The target is a bacterial polymerase nucleotidyl transferase domain-containing protein.

Target sequence: MVELKEIESLSKRIVKEFNPERIILFGSYAYGEPGPDSDVDLLVILRFEGRNFWKSLEILNRVNPSFPLELLARRPEDTSRRYSEGDPLIREALDRGKVLYERNG

Starting antibody Fv, with VH and VL each numbered sequentially: VH: QVQLVQSGAEVKKPGSSVKVSCKASGGNFRKGQTHWVRQAPGQGLEWMGGIFLSKDTADYNQRFKGRVTITADESTSTAYMELSSLRSEDTAVYYCARGFEFLAHYRFFAYWGQGTLVTVSS VL: DIVMTQTPLSLSVTPGQPASISCRSSQSLLNSEGAEYLHWYLQKPGQSPQLLIYFAAFRLSGVPDRFSGSGSGTDFTLKISRVEAEDVGVYYCMQSLQLPPTFGQGTKLEIK

In silico complex, binder last:
Amino acid sequence: MVELKEIESLSKRIVKEFNPERIILFGSYAYGEPGPDSDVDLLVILRFEGRNFWKSLEILNRVNPSFPLELLARRPEDTSRRYSEGDPLIREALDRGKVLYERNG
Amino acid sequence: QVQLVQSGAEVKKPGSSVKVSCKASGGNFRKGQTHWVRQAPGQGLEWMGGIFLSKDTADYNQRFKGRVTITADESTSTAYMELSSLRSEDTAVYYCARGFEFLAHYRFFAYWGQGTLVTVSS
Amino acid sequence: DIVMTQTPLSLSVTPGQPASISCRSSQSLLNSEGAEYLHWYLQKPGQSPQLLIYFAAFRLSGVPDRFSGSGSGTDFTLKISRVEAEDVGVYYCMQSLQLPPTFGQGTKLEIK
């Protein structure tokens, strides 16, 4: 099991290196019952160019986490659009997730 | 930070079996995949199989037709590859390899053991 | 099995000059998320393989920026902008989209 303290420490490193708008913990670590084999799920909302998958890998490569996680990099505008369109992943993350970091907030 | 240390070189007769060990240090052994790749002298790389403890799965290259068994001991962070019914063509260096733990579901090899030479001769 | 074909099979380069290695797959390596499941390794003489680039273009931390990967679908390229003596060895591409993962034949790079 990954401790919340480790997840928060990782979040601080992402903030330092990438200056995101928000970082949201979702999935079993936020509102489920995580097991020893559960992954940490993070939504990182930031401005960037290019494909979402590439930005996710860039962040992972730079911060080099010590535990398994699924990291989704998304633009603010795309996140808002997908939310309004009813994307189940984005809706659940934004509605039920734990905000680990929010710029100006 | 993951380091993989393999057992030493072996000389075997045709028809016998060999079991190579791969001890991992650093990281979370259960959350990643351990794979075995071999290289015959002067030849390229060939994937043999892999084990993923947290998924309770093992996958094998069909070219070995059930001659390969891959196991792991979580308490010692050690993976094993056993190759049975050895032939002279099985003479090769055998590598263990692991990916990044933060990309545990993907099969690419960021960390490699030093290799174990297995020589099969009569 | 997905067949991986590398060209050239050997390459002799004057130090400081560029090098380019091609890798072609028998099937597209693009998954539905837009990722290319193609990885590059270098095996220096007498050493284990080492990862250089994963997902076609992501350079592993610590790999010099003179190495770059590109390509999509079935055609991929590894480039070295300025070859140095420590770059000698055999370069392999590998696909990981389908089981079994498969490697190209290798491209031996030598200094001229």

All structures and outcomes here come from computational prediction, and none is measured in an experiment.

## Design 1: VH R30K and VL Y54W

With VH R30K and VL Y54W, computed binding goes down. In the starting design, VH R30 in CDR-H1 forms a salt bridge with target D37, and the framework residue VL Y54 hydrogen-bonds to target N61. Lysine keeps the charge but lacks arginine's broad guanidinium group, while tryptophan lacks tyrosine's hydroxyl. The new complex cannot be modelled reliably, and either replacement could be responsible. The starting design remains the current lead.

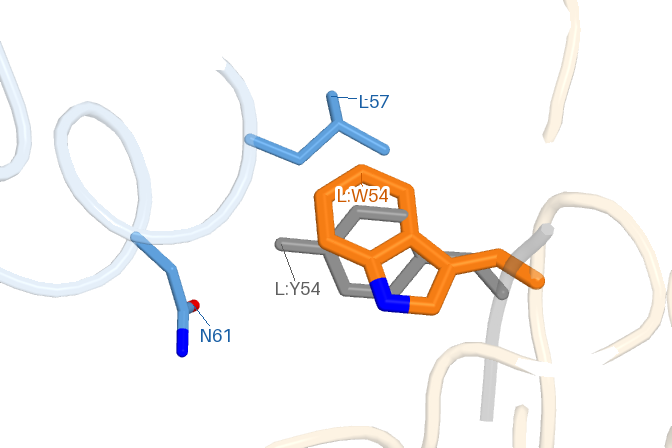
VL Y54W beside target L57 and N61, with the old side chain in gray, the new one in orange and target residues in blue. Dashes in these pictures mark polar contacts in a single prediction; only those that persist from model to model count as bonds in the text.

## Design 2: VH F102Y

VH F102Y, in CDR-H3, leaves computed binding about the same. Either ring rests against target L60, N64 and P65, so the site appears to accept a hydroxyl without rewarding it. Added packing elsewhere, of VH R30 with target D37 and VH Y106 with target F53, brings no clear benefit, and the replacement is not kept.

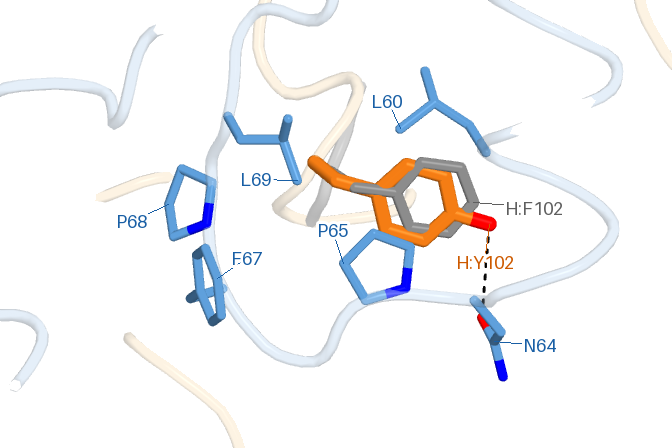
VH F102Y with nearby target residues, including L60, N64 and P65.

## Design 3: VH E101D

Shortening a CDR-H3 acid with VH E101D comes out level in the prediction. Glutamate only grazes target S66 and P68, and aspartate only grazes target F67 and P68. With so little contact, length probably matters little. The current lead stands.

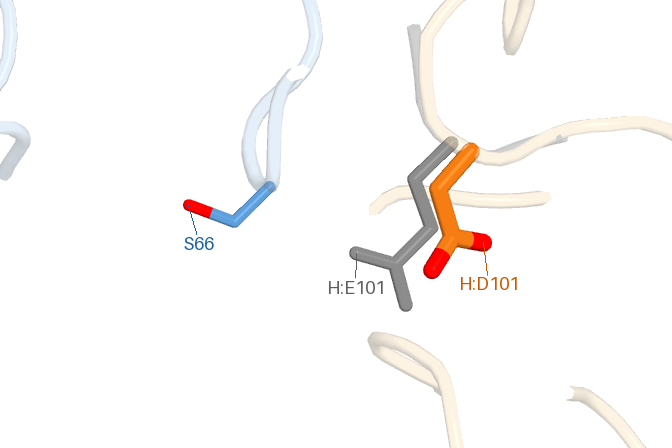
VH E101D near target S66.

## Design 4: VL A35G and VL A57F

The pair VL A35G and VL A57F comes out ahead in the prediction. In CDR-L2, VL F57 offers target W54 an aromatic ring where alanine offers just a methyl group. In CDR-L1, glycine gives up most of alanine's contact with target F53, but VL E33 now packs against that residue and forms a backbone-to-backbone hydrogen bond with it. VH K55 also gains a salt bridge to target D39, while VL F58 loses contact with target E58.

The gain may reflect the larger ring, a more flexible CDR-L1, or both. This design becomes the current lead.

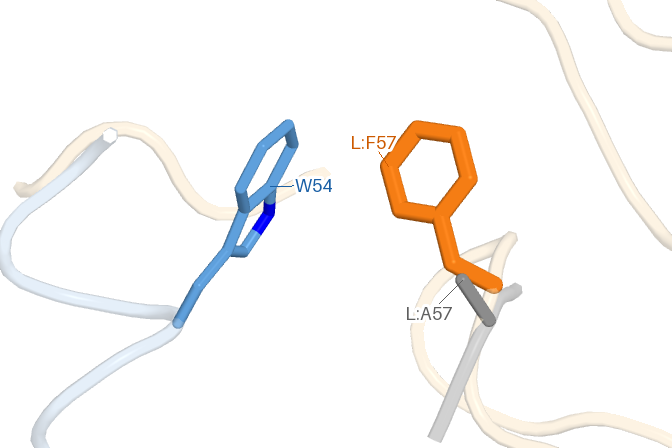
VL A57F beside target W54.

## Design 5: VH Y106R and VL Y54W

Computed binding holds steady with VH Y106R and VL Y54W. In CDR-H3, VH Y106 lies against target F53, whereas arginine finds no lasting partner. VL Y54 only brushes target N61 in the current lead, and tryptophan packs against both target L57 and N61. A loss and a gain may be cancelling, though both could simply be small. Neither replacement is carried forward.

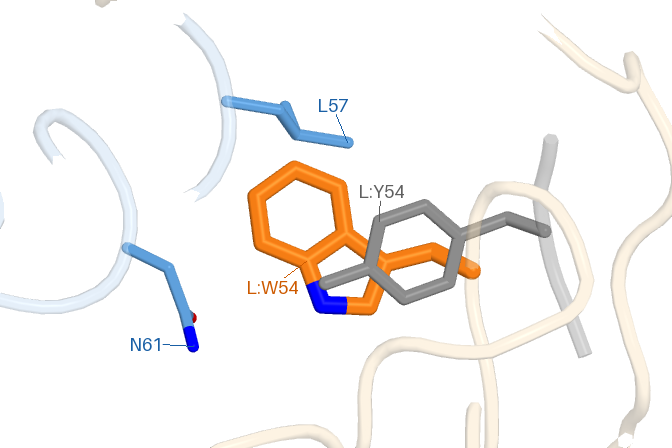
VL Y54W next to target L57 and N61.

## Design 6: VL E36S

VL E36S sends computed binding sharply down and is dropped. This CDR-L1 glutamate forms a salt bridge with target R51, which a short, neutral serine cannot reproduce. The variant has no dependable predicted pose, but the replacement is made alone, so the lost charge pair is a likely cause.

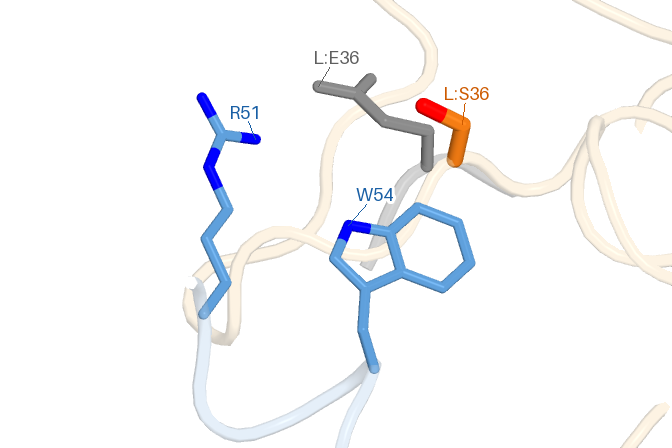
VL E36S with target R51 and W54.

## Design 7: VH S54A

With VH S54A in CDR-H2, the prediction is essentially a tie. Alanine sits against target D37 just as serine does, suggesting that the hydroxyl is dispensable. Nearby, VH R30 adds packing with target D37 and VH K31 hydrogen-bonds to the backbone of target P36, without clear effect. The current lead is unchanged.

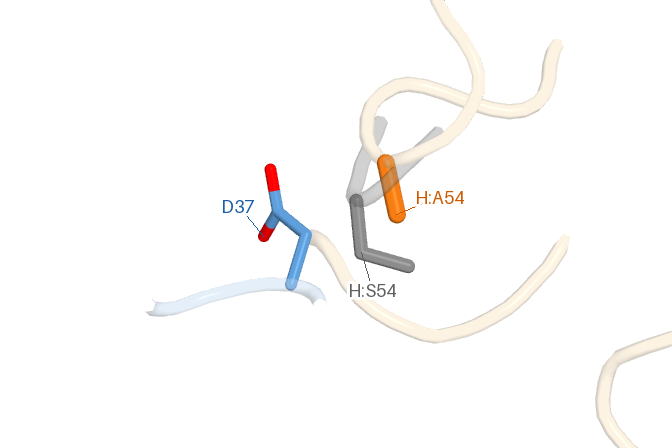
VH S54A beside target D37.

## Design 8: VL F55L

VL F55L comes out far behind in the prediction. The CDR-L2 phenylalanine covers target F53 and L57, a hydrophobic patch on a helix. Leucine is also hydrophobic, but it is smaller and has no flat ring, and the binder can no longer be placed with confidence. The patch seems to need phenylalanine's size or shape, and VL F55 stays.

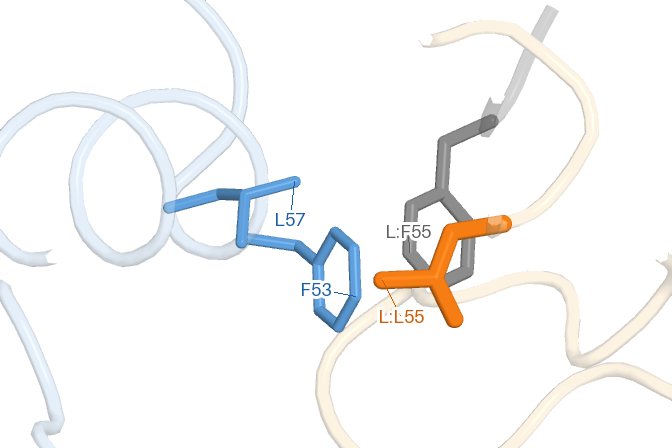
VL F55L with target F53 and L57.

## Design 9: VH K55R and VL Y37H

Computed binding goes down when VH K55R is combined with VL Y37H. In the current lead, VH K55 in CDR-H2 makes a salt bridge with target D39, and VL Y37 in CDR-L1 leans on target F53. Arginine keeps the charge in a different geometry, while histidine offers a smaller, more polar ring. The modelled complex is too uncertain to show which matters, and both are set aside.

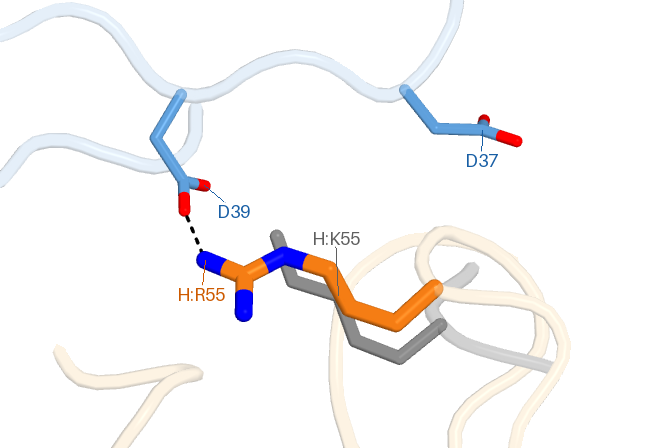
VH K55R near target D37 and D39.

## Design 10: VH S54K and VH L103I

Together, VH S54K and VH L103I come out behind in the prediction. VH S54 touches target D37, and VH L103 in CDR-H3 fits against target L57 and L60. Lysine might suit the acidic neighbour but adds bulk, and isoleucine's branch near the backbone may fit the helix less well. No reliable pose is available to test either idea, and neither replacement is kept.

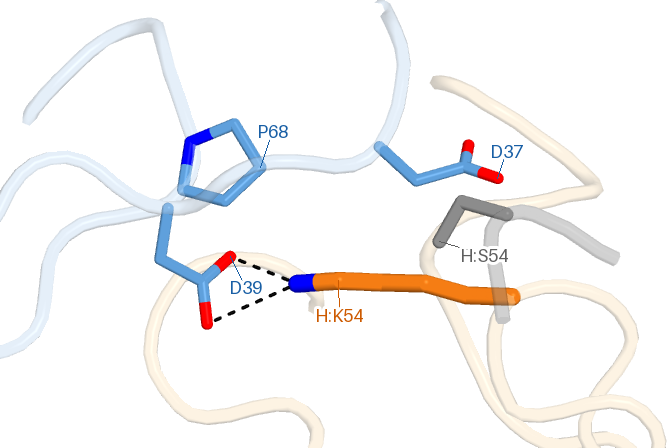
VH S54K with target D37, D39 and P68.

## Design 11: VH S54E and VH F102I

With VH S54E and VH F102I, computed binding goes down steeply. The first puts a negative charge where serine meets target D37, and the second removes a ring that spans target L60, N61, N64 and P65. Repulsion and lost packing are both plausible, though the new contacts cannot be modelled with confidence. The current lead stands.

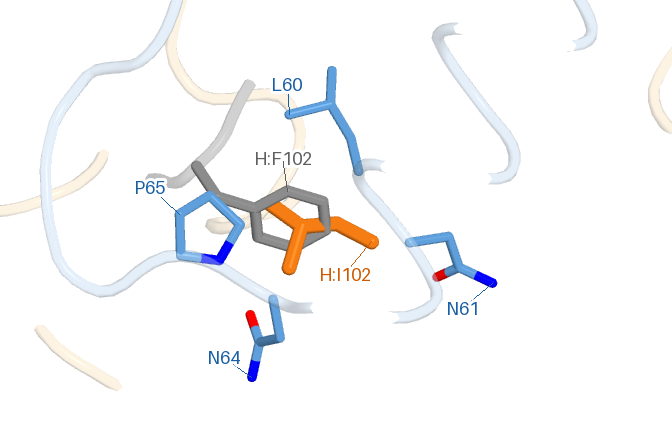
VH F102I among target L60, N61, N64 and P65.

## Design 12: VH F100I

Computed binding goes up with VH F100I, which joins the current lead. Neither side chain at this CDR-H3 position makes lasting contact with the target. Elsewhere, VH R30 gains packing against target D37 and VH K31 gains a hydrogen bond to the backbone of target S38. The effect may be indirect, through the way the loops settle, since contacts at the replaced position do not explain it.

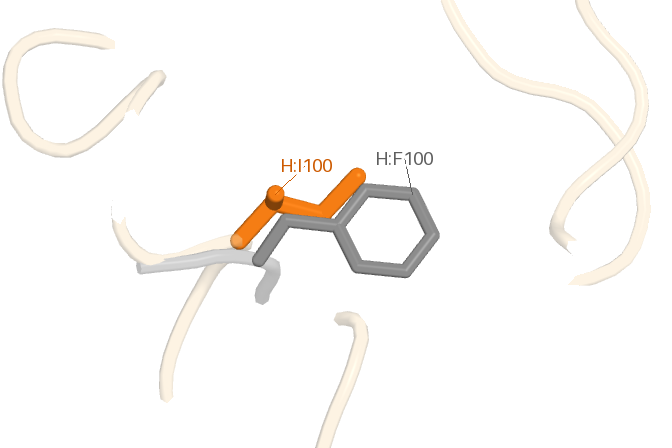
VH F100I, with no target residue near enough to be drawn.

## Design 13: VH G32H and VH A58I

VH G32H with VH A58I comes out far ahead in the prediction, and both are carried forward. Neither original residue holds a steady target contact. The new CDR-H1 histidine only skims target P68, and the CDR-H2 isoleucine still has no target partner.

Other residues do change their contacts: VH E101 packs against target S66, VH A104 meets target P68, and VL G34 gains a backbone hydrogen bond to target W54, while VL E33 loses a salt bridge to target R74. The larger side chains may support a better loop arrangement, but neither can be credited alone.

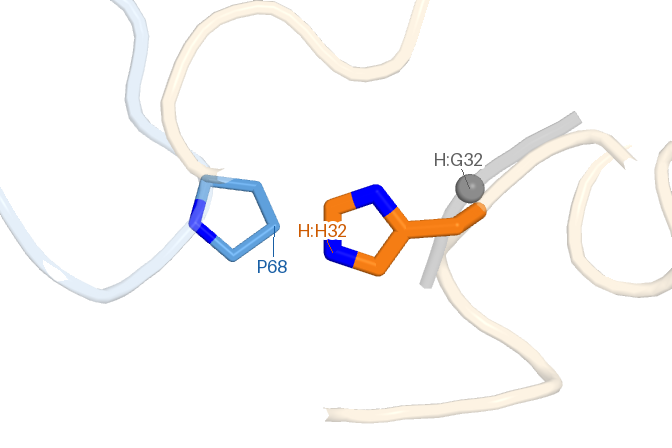
VH G32H near target P68.

## Design 14: VH S54K and VH F102V

Combining VH S54K and VH F102V leaves the design far behind in the prediction. The lysine keeps contact with target D37 and adds a salt bridge to target D39, but VH K31 loses its own bridge to that residue and its hydrogen bond to target S38. Valine hardly reaches target N64, whereas phenylalanine covers target L60, N64 and P65. Lost ring packing would also fit designs 2 and 11, although competition between the lysines may contribute. Both replacements are dropped.

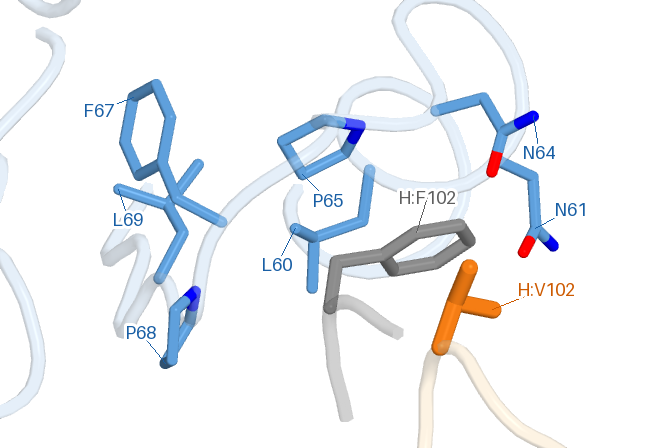
VH F102V with surrounding target residues, including L60, N64 and P65.

## Design 15: VH H105K

VH H105K moves computed binding up. In the current lead, this CDR-H3 histidine makes only glancing contact with E70, on a target strand. Lysine packs against that glutamate and forms a salt bridge with it, probably because it is longer and more reliably charged. This design takes over as the current lead.

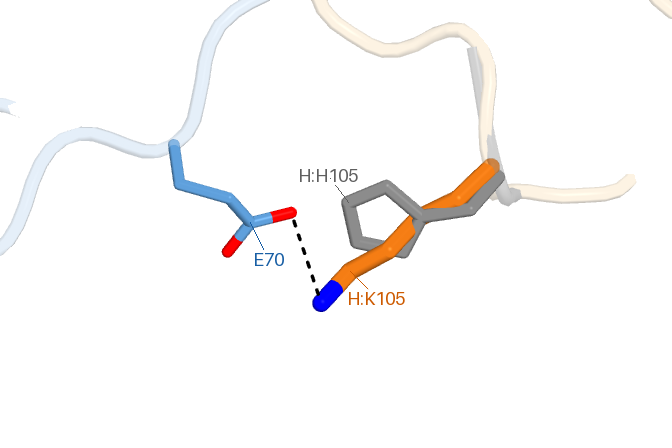
VH H105K beside target E70.

## Design 16: VL F58Y

Adding a hydroxyl with VL F58Y takes computed binding a long way down. The CDR-L2 phenylalanine lies along target W54, L57, E58 and N61. Tyrosine hydrogen-bonds to the backbone of target W54 but keeps its packing only with target W54 and L57. Among other shifts, VH L103 loses target L60 and VH E101 loses target S66, while CDR-L1 gains contacts. Accommodating the hydroxyl may displace the binder, and VL F58 is retained.

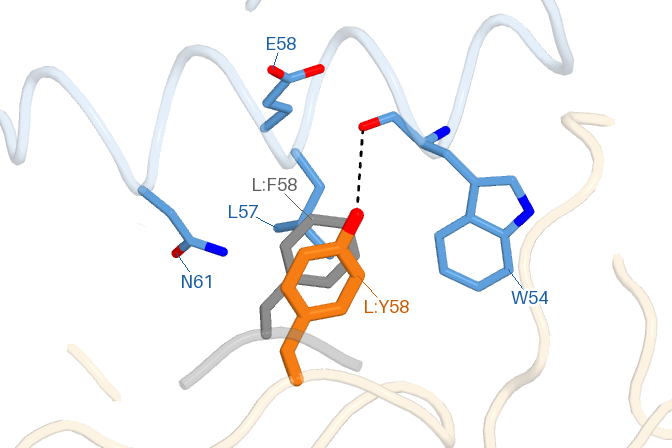
VL F58Y with target W54, L57, E58 and N61.

## Design 17: VH R30A

VH R30A comes out behind in the prediction and is not kept. Arginine both packs against target D37 and forms a salt bridge with it, whereas alanine holds no steady contact. VH L103 also loses its packing with target L60. The acidic loop appears to favor a long, positive side chain here, and design 1 leaves open whether lysine would suffice.

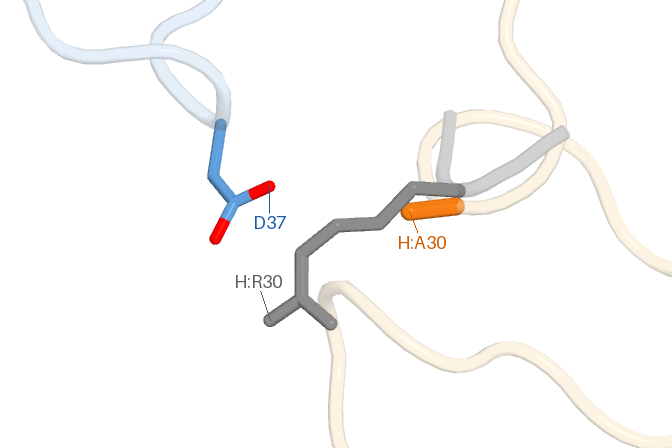
VH R30A near target D37.

## What the predictions favor

The best design overall is design 15, which comes out far ahead of the start in the prediction and has a confidently modelled interface. It carries VH G32H, A58I, F100I and H105K, together with VL A35G and A57F.

Final sequence: VH: QVQLVQSGAEVKKPGSSVKVSCKASGGNFRKHQTHWVRQAPGQGLEWMGGIFLSKDTIDYNQRFKGRVTITADESTSTAYMELSSLRSEDTAVYYCARGIEFLAKYRFFAYWGQGTLVTVSS VL: DIVMTQTPLSLSVTPGQPASISCRSSQSLLNSEGGEYLHWYLQKPGQSPQLLIYFAFFRLSGVPDRFSGSGSGTDFTLKISRVEAEDVGVYYCMQSLQLPPTFGQGTKLEIK

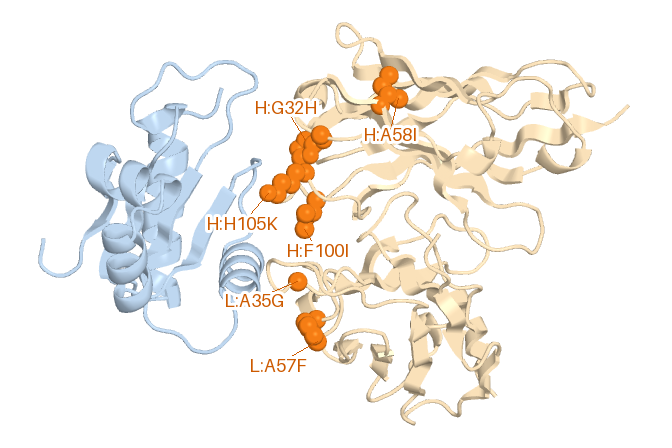
The whole final complex, with the target in pale blue, the binder in pale orange and side chains that differ from the start as orange spheres.

On the target's helical face, the predictions favor hydrophobic side chains of particular shapes: phenylalanine at VL 55 against target F53 and L57, and at VL 58 along target W54, L57, E58 and N61. They also appear to favor phenylalanine or tyrosine at VH 102, over target L60, N64 and P65. VL F57 and VH L103 extend this surface, though neither is varied alone.

Around that face, they favor complementary charges: VH R30 for target D37, VH K31 and K55 for target D39, VH K105 for target E70, and VL E36 near target R51. Positions with little direct contact also count, as VH I100 and the pairing of VH H32 with I58 indicate.

The clearest replacements to avoid are leucine at VL 55, tyrosine at VL 58, and those that remove the charge at VL 36 or VH 30. Charged residues at VH 54 and branched aliphatic ones at VH 102 fare poorly too, but appear only in paired replacements, so the predictions lean more tentatively toward keeping VH 54 small and VH 102 aromatic.